Nanobody substitutions against prefoldin subunit 2

The target was prefoldin subunit 2 from Bacillariophyta.

Target sequence: MSTDGRPLDENAVLVKYKELTAECSNLVNKITELEQDRNEHKLVEETLKPLDPNRRAFRLVGGVLVERTVGEVLPSVASNRSNLDEVIKNLEARLETKQKETAAWKAKYNIKTAEEAEAMRKQQMMAQQQSN

Starting nanobody, numbered sequentially along the chain: QVQLVETGGGSVQAGDSLTLSCAASERGFPLINMGWYRQVPGKEREPVAALSIRSGRTNYADSVEGRFTISRDNAKNTMYLRMSSLKPEDTAVYYCAAKYGFLLGIVLDYWGQGTQVTVSS

Predicted starting complex, target first:
């Protein structure tokens, strides 16, 4: 115990809990952004896949149409989608690890969320009313 | 799948007018531009007129400028080519073409089956 176990130790526990939950939220947000990007690639991949590889497919780059073929464009779209899948998988593993760490910290120090504390308060009030 | 259907082709005399129509089937992706091309047997398909959907800009081949007008009716999803002062040199199969934008900056072009225009002396 440092000097007396006062606000420093108690604040440090709560600060770390808030940091852990913020890290989880940040990972969720990043995964969501990348999933949108990955889903766009998948839709384009599905659109191009049945087409003749020699069919013209332009790339619009900075307002300029660059002539390509489906056979030139599809592999790069599929590769980018595959890379996004891998990055998302790695972020999901990090999120799972961080979620377990957050849950362990919460349990270790008996931390209650606002919703949990409100539910306990309501149950206590109902028990007082019943006991008279 | 996008389908483009041309109508309005036919045989006319030099000096006459003719209007071609191109109806596009519905698509969920934005139309980038539309245009008309023509092909004389044994020659390559050549551009005639183009319309940018967003800006409304038109572009014409030198051989038809001042005589042909491209326009579009958004309510009917139909493009038109009004051809005035027709010459025998305008005899060709006329094709409607459209470019549609997809995600990731990819653009595909689609073509109609063509309609014959014949201009007699």
């Amino acid at each position: 115990m440092s000097t007396d176990g006062r606000p420093l130790d108690e604040n440090a526990v709560l600060v770390k809990y808030k940091e852990l939950t913020a890290e989880c939220s940040n990972l969720v947000n990043k995964i969501t952004e990348l999933e949108q990007d990955r889903n766009e690639h998948k839709l384009v991949e599905e659109t191009l896949k049945p087409l003749d590889p020699n069919r013209r497919a332009f790339r619009l780059v900075g307002g300029v149409l660059v002539e390509r073929t489906v056979g030139e464009v599809l592999p790069s779209v599929a590769s980018n989608r595959s890379n996004l899948d891998e990055v998302i998988k790695n972020l999901e593993a990090r999120l799972e690890t961080k979620q377990k760490e957050t849950a362990a910290w919460k349990a270790k120090y008996n931390i209650k969320t606002a919703e949990e504390a409100e539910a306990m308060r309501k149950q206590q009030m109902m028990a007082q009313q019943q006991s008279n | 799948q996008v389908q483009l259907v041309e109508t309005g082709g036919g045989s006319v005399q030099a000096g006459d007018s003719l209007t071609l129509s191109c109806a596009a089937s519905e698509r969920g992706f934005p139309l980038i531009n539309m245009g008309w091309y023509r092909q004389v047997p044994g020659k390559e398909r050549e551009p005639v007129a183009a319309l940018s959907i967003r800006s409304g800009r038109t572009n014409y081949a030198d051989s038809v400028e001042g005589r042909f007008t491209i326009s579009r009716d958004n309510a009917k999803n139909t493009m038109y080519l009004r051809m005035s002062s027709l010459k025998p040199e305008d005899t060709a199969v006329y094709y409607c073409a459209a470019k549609y934008g997809f995600l990731l900056g990819i653009v595909l072009d689609y073509w109609g089956q063509g309609t014959q225009v014949t201009v007699s002396s």

All structures were computed, and every statement about binding is a prediction from a modelled interface, not a measurement.

The first mutant changed Leu103 to Gln, Val107 to Thr, Leu108 to Phe and Tyr110 to Phe, all in the nanobody's CDR3 loop. The modelled interaction became much weaker, with no reliable placement on the target. Val107 had rested against target Phe58 and Leu65, and Leu108 against target Leu48 and Ala57. Added polarity or bulk may have suited these nonpolar surfaces poorly. The starting design remained the parent sequence.

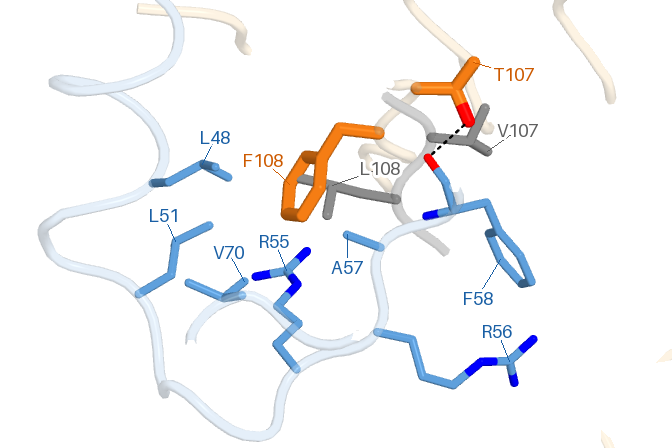
Leu108 to Phe and Val107 to Thr near target Leu48, Ala57 and Phe58, with old side chains gray, new ones orange and target residues blue. Each close-up shows one of several predicted models, with close polar atoms joined by dashes; the text counts only contacts that most of the models share.

Changing Val107 to Asp and Asp109 to His also greatly weakened the modelled interaction, leaving the binding position uncertain. The first substitution put a charge where valine had met hydrophobic side chains, and the second removed the acid that had formed a salt bridge with target Arg56. Either could have been costly, and neither was kept.

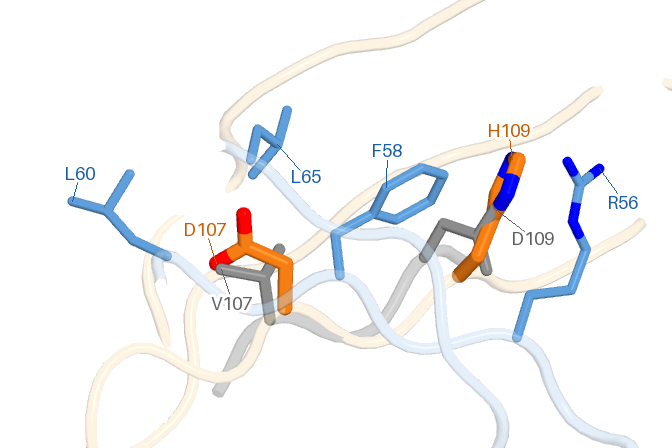
Val107 to Asp and Asp109 to His beside target Arg56, Phe58 and Leu65.

With Leu103 to Gly and Ile106 to Val, the modelled interaction got stronger. Leu103 had lain against target Glu40 and Leu43, whereas glycine only grazed the helix there. Ile106 had contacted target Arg59 and Val73, while valine met Val44, Leu48 and Arg59. The backbone of nanobody Leu104 also gained a hydrogen bond to target Glu40. The smaller residues may have let the loop settle more closely, and this mutant became the parent sequence.

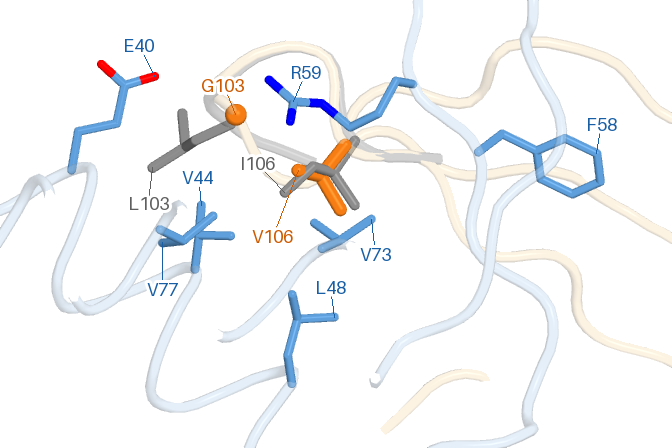
Ile106 to Val and Leu103 to Gly with target Glu40, Val44, Leu48 and Arg59.

The next mutant combined Phe102 to Lys, Leu104 to Ala, Val106 to Leu and Val107 to Phe. Its modelled interaction was far weaker, so it was dropped. Lys102 lost phenylalanine's contact with target Thr47, and Ala104 no longer reached target Val77 or hydrogen-bonded to Arg59. Leu106 traded target Arg59 for Val73, and Phe107 lost the side-chain contact with target Phe58. Nanobody Leu108 also left target Leu48 and Leu51, suggesting a poorer fit along the loop.

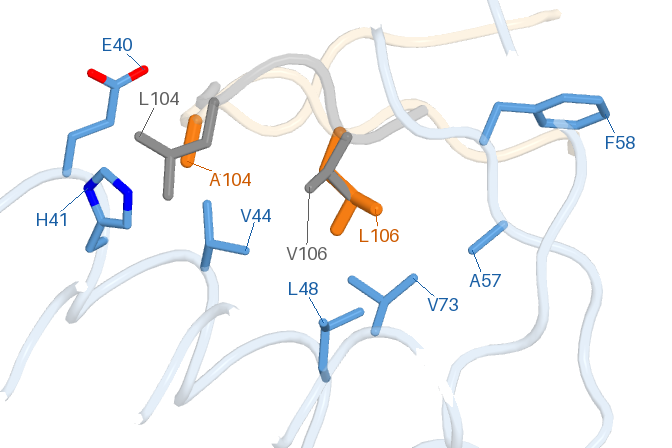
Leu104 to Ala and Val106 to Leu among target His41, Val44, Leu48 and Val73.

Leu108 to Tyr with Tyr110 to Met made the modelled interaction much weaker, and no dependable complex emerged. Leu108 had sat among target Leu48, Leu51 and Ala57, and Tyr110 against target Arg55. A rigid ring with a hydroxyl may have been hard to fit into the leucine's site, though the two effects could not be separated. The parent sequence stood.

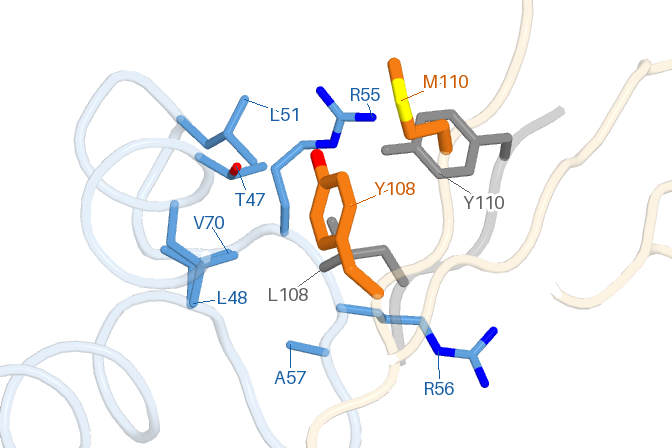
Leu108 to Tyr and Tyr110 to Met near target Leu48, Leu51, Arg55 and Ala57.

Lys99 to Met and Phe102 to Asn left the modelled interaction about the same. Methionine kept lysine's contact with target Leu65 but not Phe58, and residue 102 shifted from target Thr47 to Val44. Phe29, in the nanobody's CDR1, now met both Val44 and Thr47, perhaps making up for the missing ring. Neither substitution was adopted.

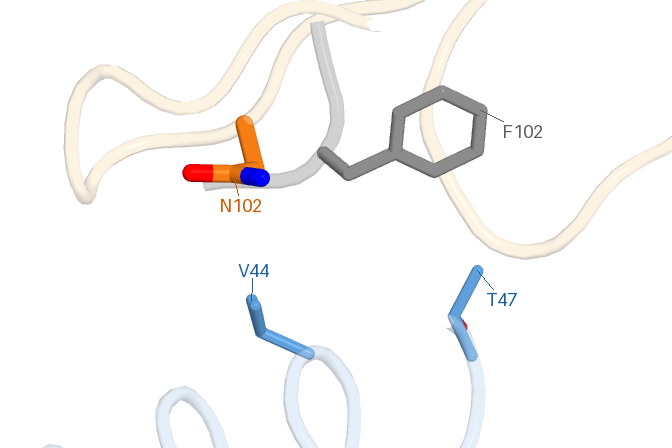
Phe102 to Asn beside target Val44 and Thr47.

A mutant carrying Asn33 to Arg, Lys99 to Thr, Gly103 to Trp and Tyr110 to Val had a much weaker modelled interaction and could not be placed with confidence. Asn33 had made no lasting contact. Threonine was probably too short to follow lysine across target Phe58 and Leu65, and tryptophan may have crowded the loop near target Glu40 and Val44. The mutant was discarded.

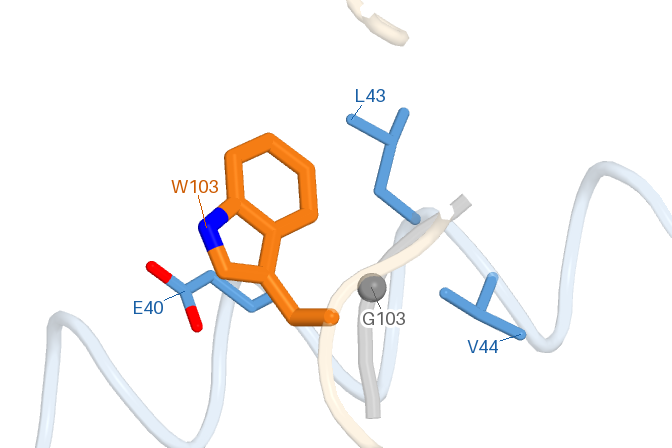
Gly103 to Trp near target Glu40, Leu43 and Val44.

After Leu104 to Pro and Gly105 to Arg, the modelled interaction weakened sharply. Proline still touched target His41 and Val44 but lost leucine's contacts with Glu40 and Val77. It also lacked the backbone NH needed to donate a hydrogen bond, and the bond to Glu40 disappeared. Arg105 kept the backbone pairing with target Leu60 and lay against that residue, but nanobody Val106 lost target Leu48. The parent sequence was retained.

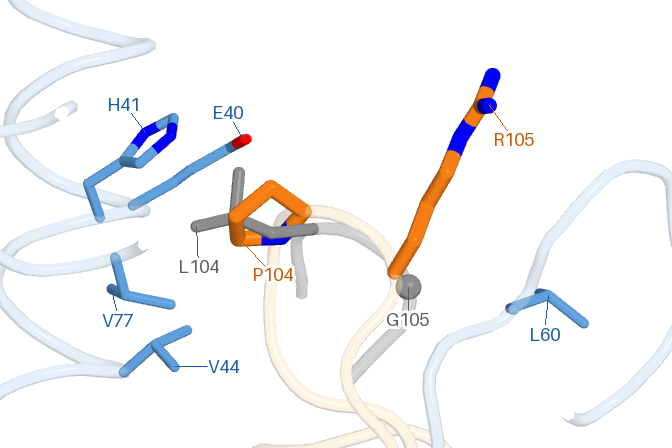
Leu104 to Pro and Gly105 to Arg with target Glu40, His41, Val44, Leu60 and Val77.

Asn33 to Arg, Val107 to Ile, Leu108 to Tyr and Tyr110 to Phe together gave a far weaker modelled interaction, without a trustworthy binding position, and were set aside. Isoleucine and tyrosine both added bulk where the loop had paired with the target strand at Phe58. This was consistent with limited room at nanobody position 108, although Arg33 had also appeared in a much weaker mutant.

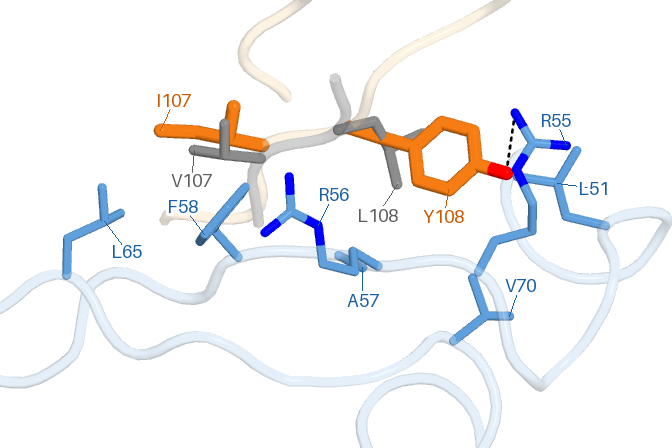
Leu108 to Tyr and Val107 to Ile along target Leu51, Ala57, Phe58 and Leu65.

The next substitutions were Gly28 to Arg, Phe29 to Tyr, Lys99 to Met and Phe102 to Ile, and the modelled interaction strengthened. Phe102 had contacted only target Thr47, whereas isoleucine also reached Val44 and Leu48, suggesting a better match to this largely nonpolar helix face. Tyr29 added a hydrogen bond to target Thr47, and nanobody Asp109 gained a salt bridge with target Arg55. Met99 covered the same residues as lysine, and Arg28 made no lasting contact. All four were carried into the new parent sequence.

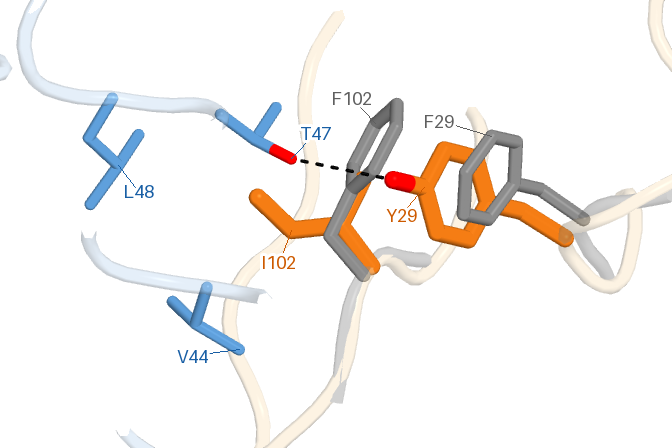
Phe102 to Ile and Phe29 to Tyr against target Val44, Thr47 and Leu48.

Ile102 to Met, Val106 to Tyr, Val107 to Ile and Asp109 to Phe produced a much weaker modelled interaction and no convincing complex. Tyrosine was probably too large for valine's place among target Leu48, Arg59 and Val73, and phenylalanine could not replace the salt bridges to target Arg55 and Arg56. None of these was kept.

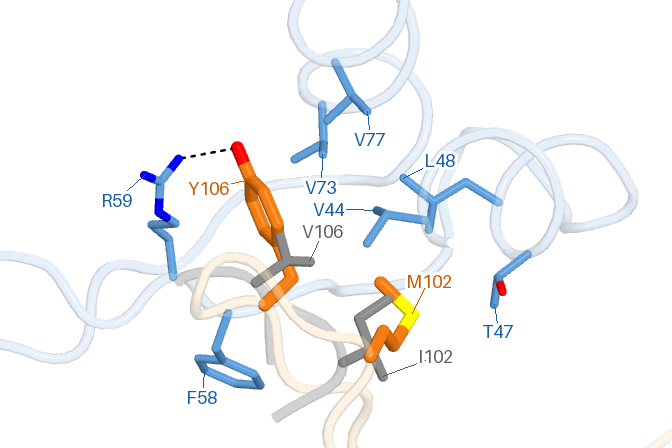
Val106 to Tyr and Ile102 to Met among target Val44, Leu48, Arg59 and Val73.

With Pro30 to Arg and Asn33 to Ile, both in CDR1, the modelled interaction was essentially unchanged. Residue 30 had no persistent target contact in either form, and isoleucine only brushed target Leu65, as asparagine had. Both positions seemed peripheral, and the parent sequence stayed as it was.

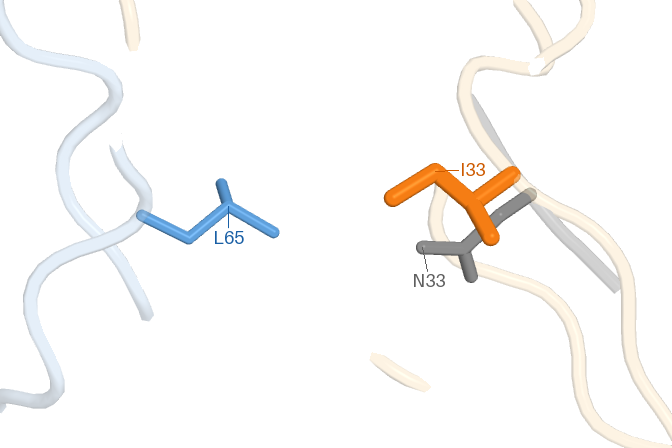
Asn33 to Ile near target Leu65.

Pro30 to Arg, Gly101 to Asp and Leu104 to Ile made the modelled interaction stronger. Like leucine, Ile104 contacted target Glu40, His41, Val44 and Val77 and made a backbone hydrogen bond to Arg59. Arg30 and Asp101 came just within reach of target Leu60. Nanobody Val107 regained side-chain contact with target Phe58, while Tyr29 lost its hydrogen bond. These contacts did not clearly explain the gain. The mutant became the parent sequence.

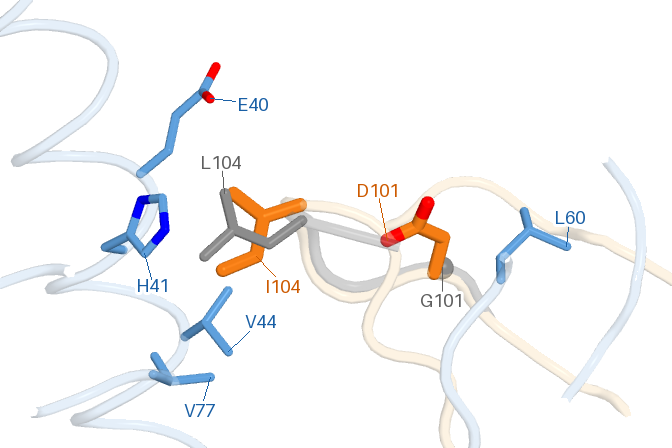
Leu104 to Ile and Gly101 to Asp with target Glu40, His41, Val44, Leu60 and Val77.

Combining Asn33 to Arg, Ile104 to Glu, Leu108 to Ile and Tyr110 to Asp weakened the modelled interaction greatly. Glu104 hydrogen-bonded to target His41 but lost Val77 and sat near Asp37 and Glu40, whose like charges probably repelled it. Ile108 only skimmed target Leu48 and Ala57, where leucine had been well seated. A new salt bridge from Asp110 to target Arg55 did not rescue the mutant, which was dropped.

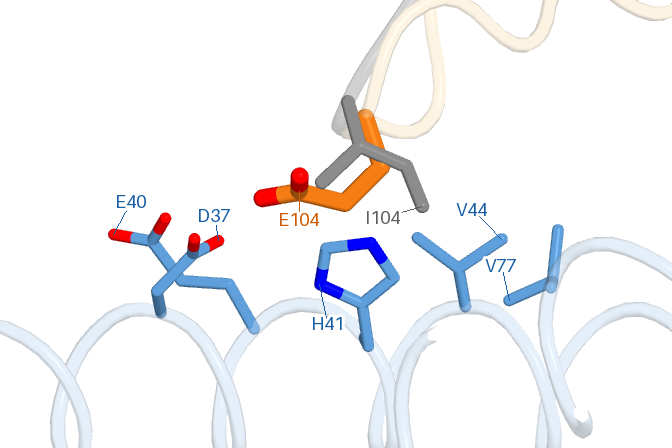
Ile104 to Glu among target Asp37, Glu40, His41, Val44 and Val77.

Ile102 to Leu, Ile104 to Asn, Gly105 to Glu and Tyr110 to Met gave a far weaker modelled interaction. Asn104 hydrogen-bonded to target His41 but gave up Glu40, Val44 and Val77. Leu102 lost target Thr47, Glu105 lost glycine's backbone bond to target Arg59, and nanobody Val106 slipped off target Val44 and Leu48. The lost hydrophobic contact probably outweighed Met110's new contacts with target Leu51 and Arg55. The parent sequence was kept.

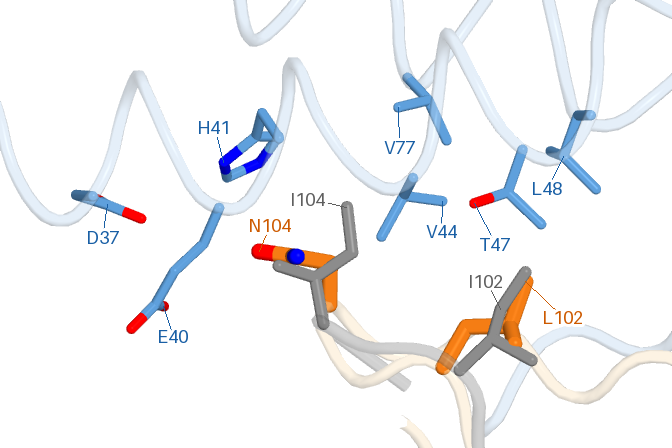
Ile104 to Asn and Ile102 to Leu near target His41, Val44, Thr47, Leu48 and Val77.

The best design overall was that parent sequence, with Arg28, Tyr29, Arg30, Met99, Asp101, Ile102, Gly103, Ile104 and Val106 differing from the start. Its modelled interaction was much stronger than the starting design's, and its interface was predicted with confidence.

Final sequence: QVQLVETGGGSVQAGDSLTLSCAASERRYRLINMGWYRQVPGKEREPVAALSIRSGRTNYADSVEGRFTISRDNAKNTMYLRMSSLKPEDTAVYYCAAMYDIGIGVVLDYWGQGTQVTVSS

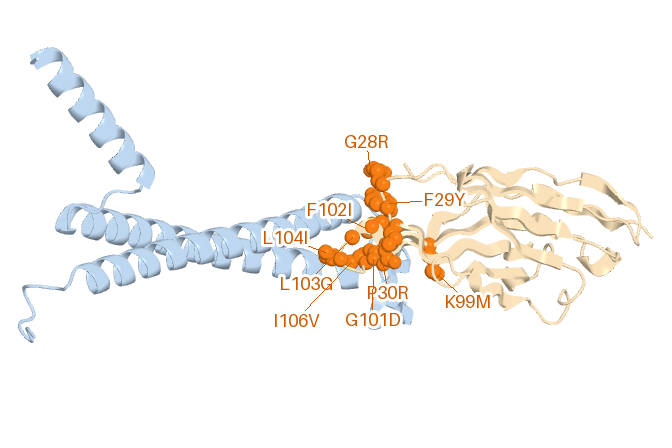
The whole final complex, with the target pale blue, the nanobody pale orange and side chains that differ from the start shown as orange spheres.

The predictions favored a CDR3 that paired its backbone with the target strand, Gly105 with Leu60 and Val107 with Phe58, and laid aliphatic side chains on the neighboring surfaces. Ile102 covered target Val44, Thr47 and Leu48, Ile104 reached from target His41 to Val77, and Val106 sat among target Val44, Leu48, Arg59 and Val73. Leu108 met target Leu48 and Ala57, Met99 and Val107 covered target Phe58 and Leu65, and the acidic Asp109 paired with target Arg56.

The predictions also favored keeping glycine at nanobody positions 103 and 105. They argued against short, polar or acidic residues at 104, aromatic rings at 106 to 108, and removal of the acid at 109, and even isoleucine at 107 or 108 appeared only in much weaker mutants. Because every mutant carried several substitutions, these preferences remained inferences from combinations.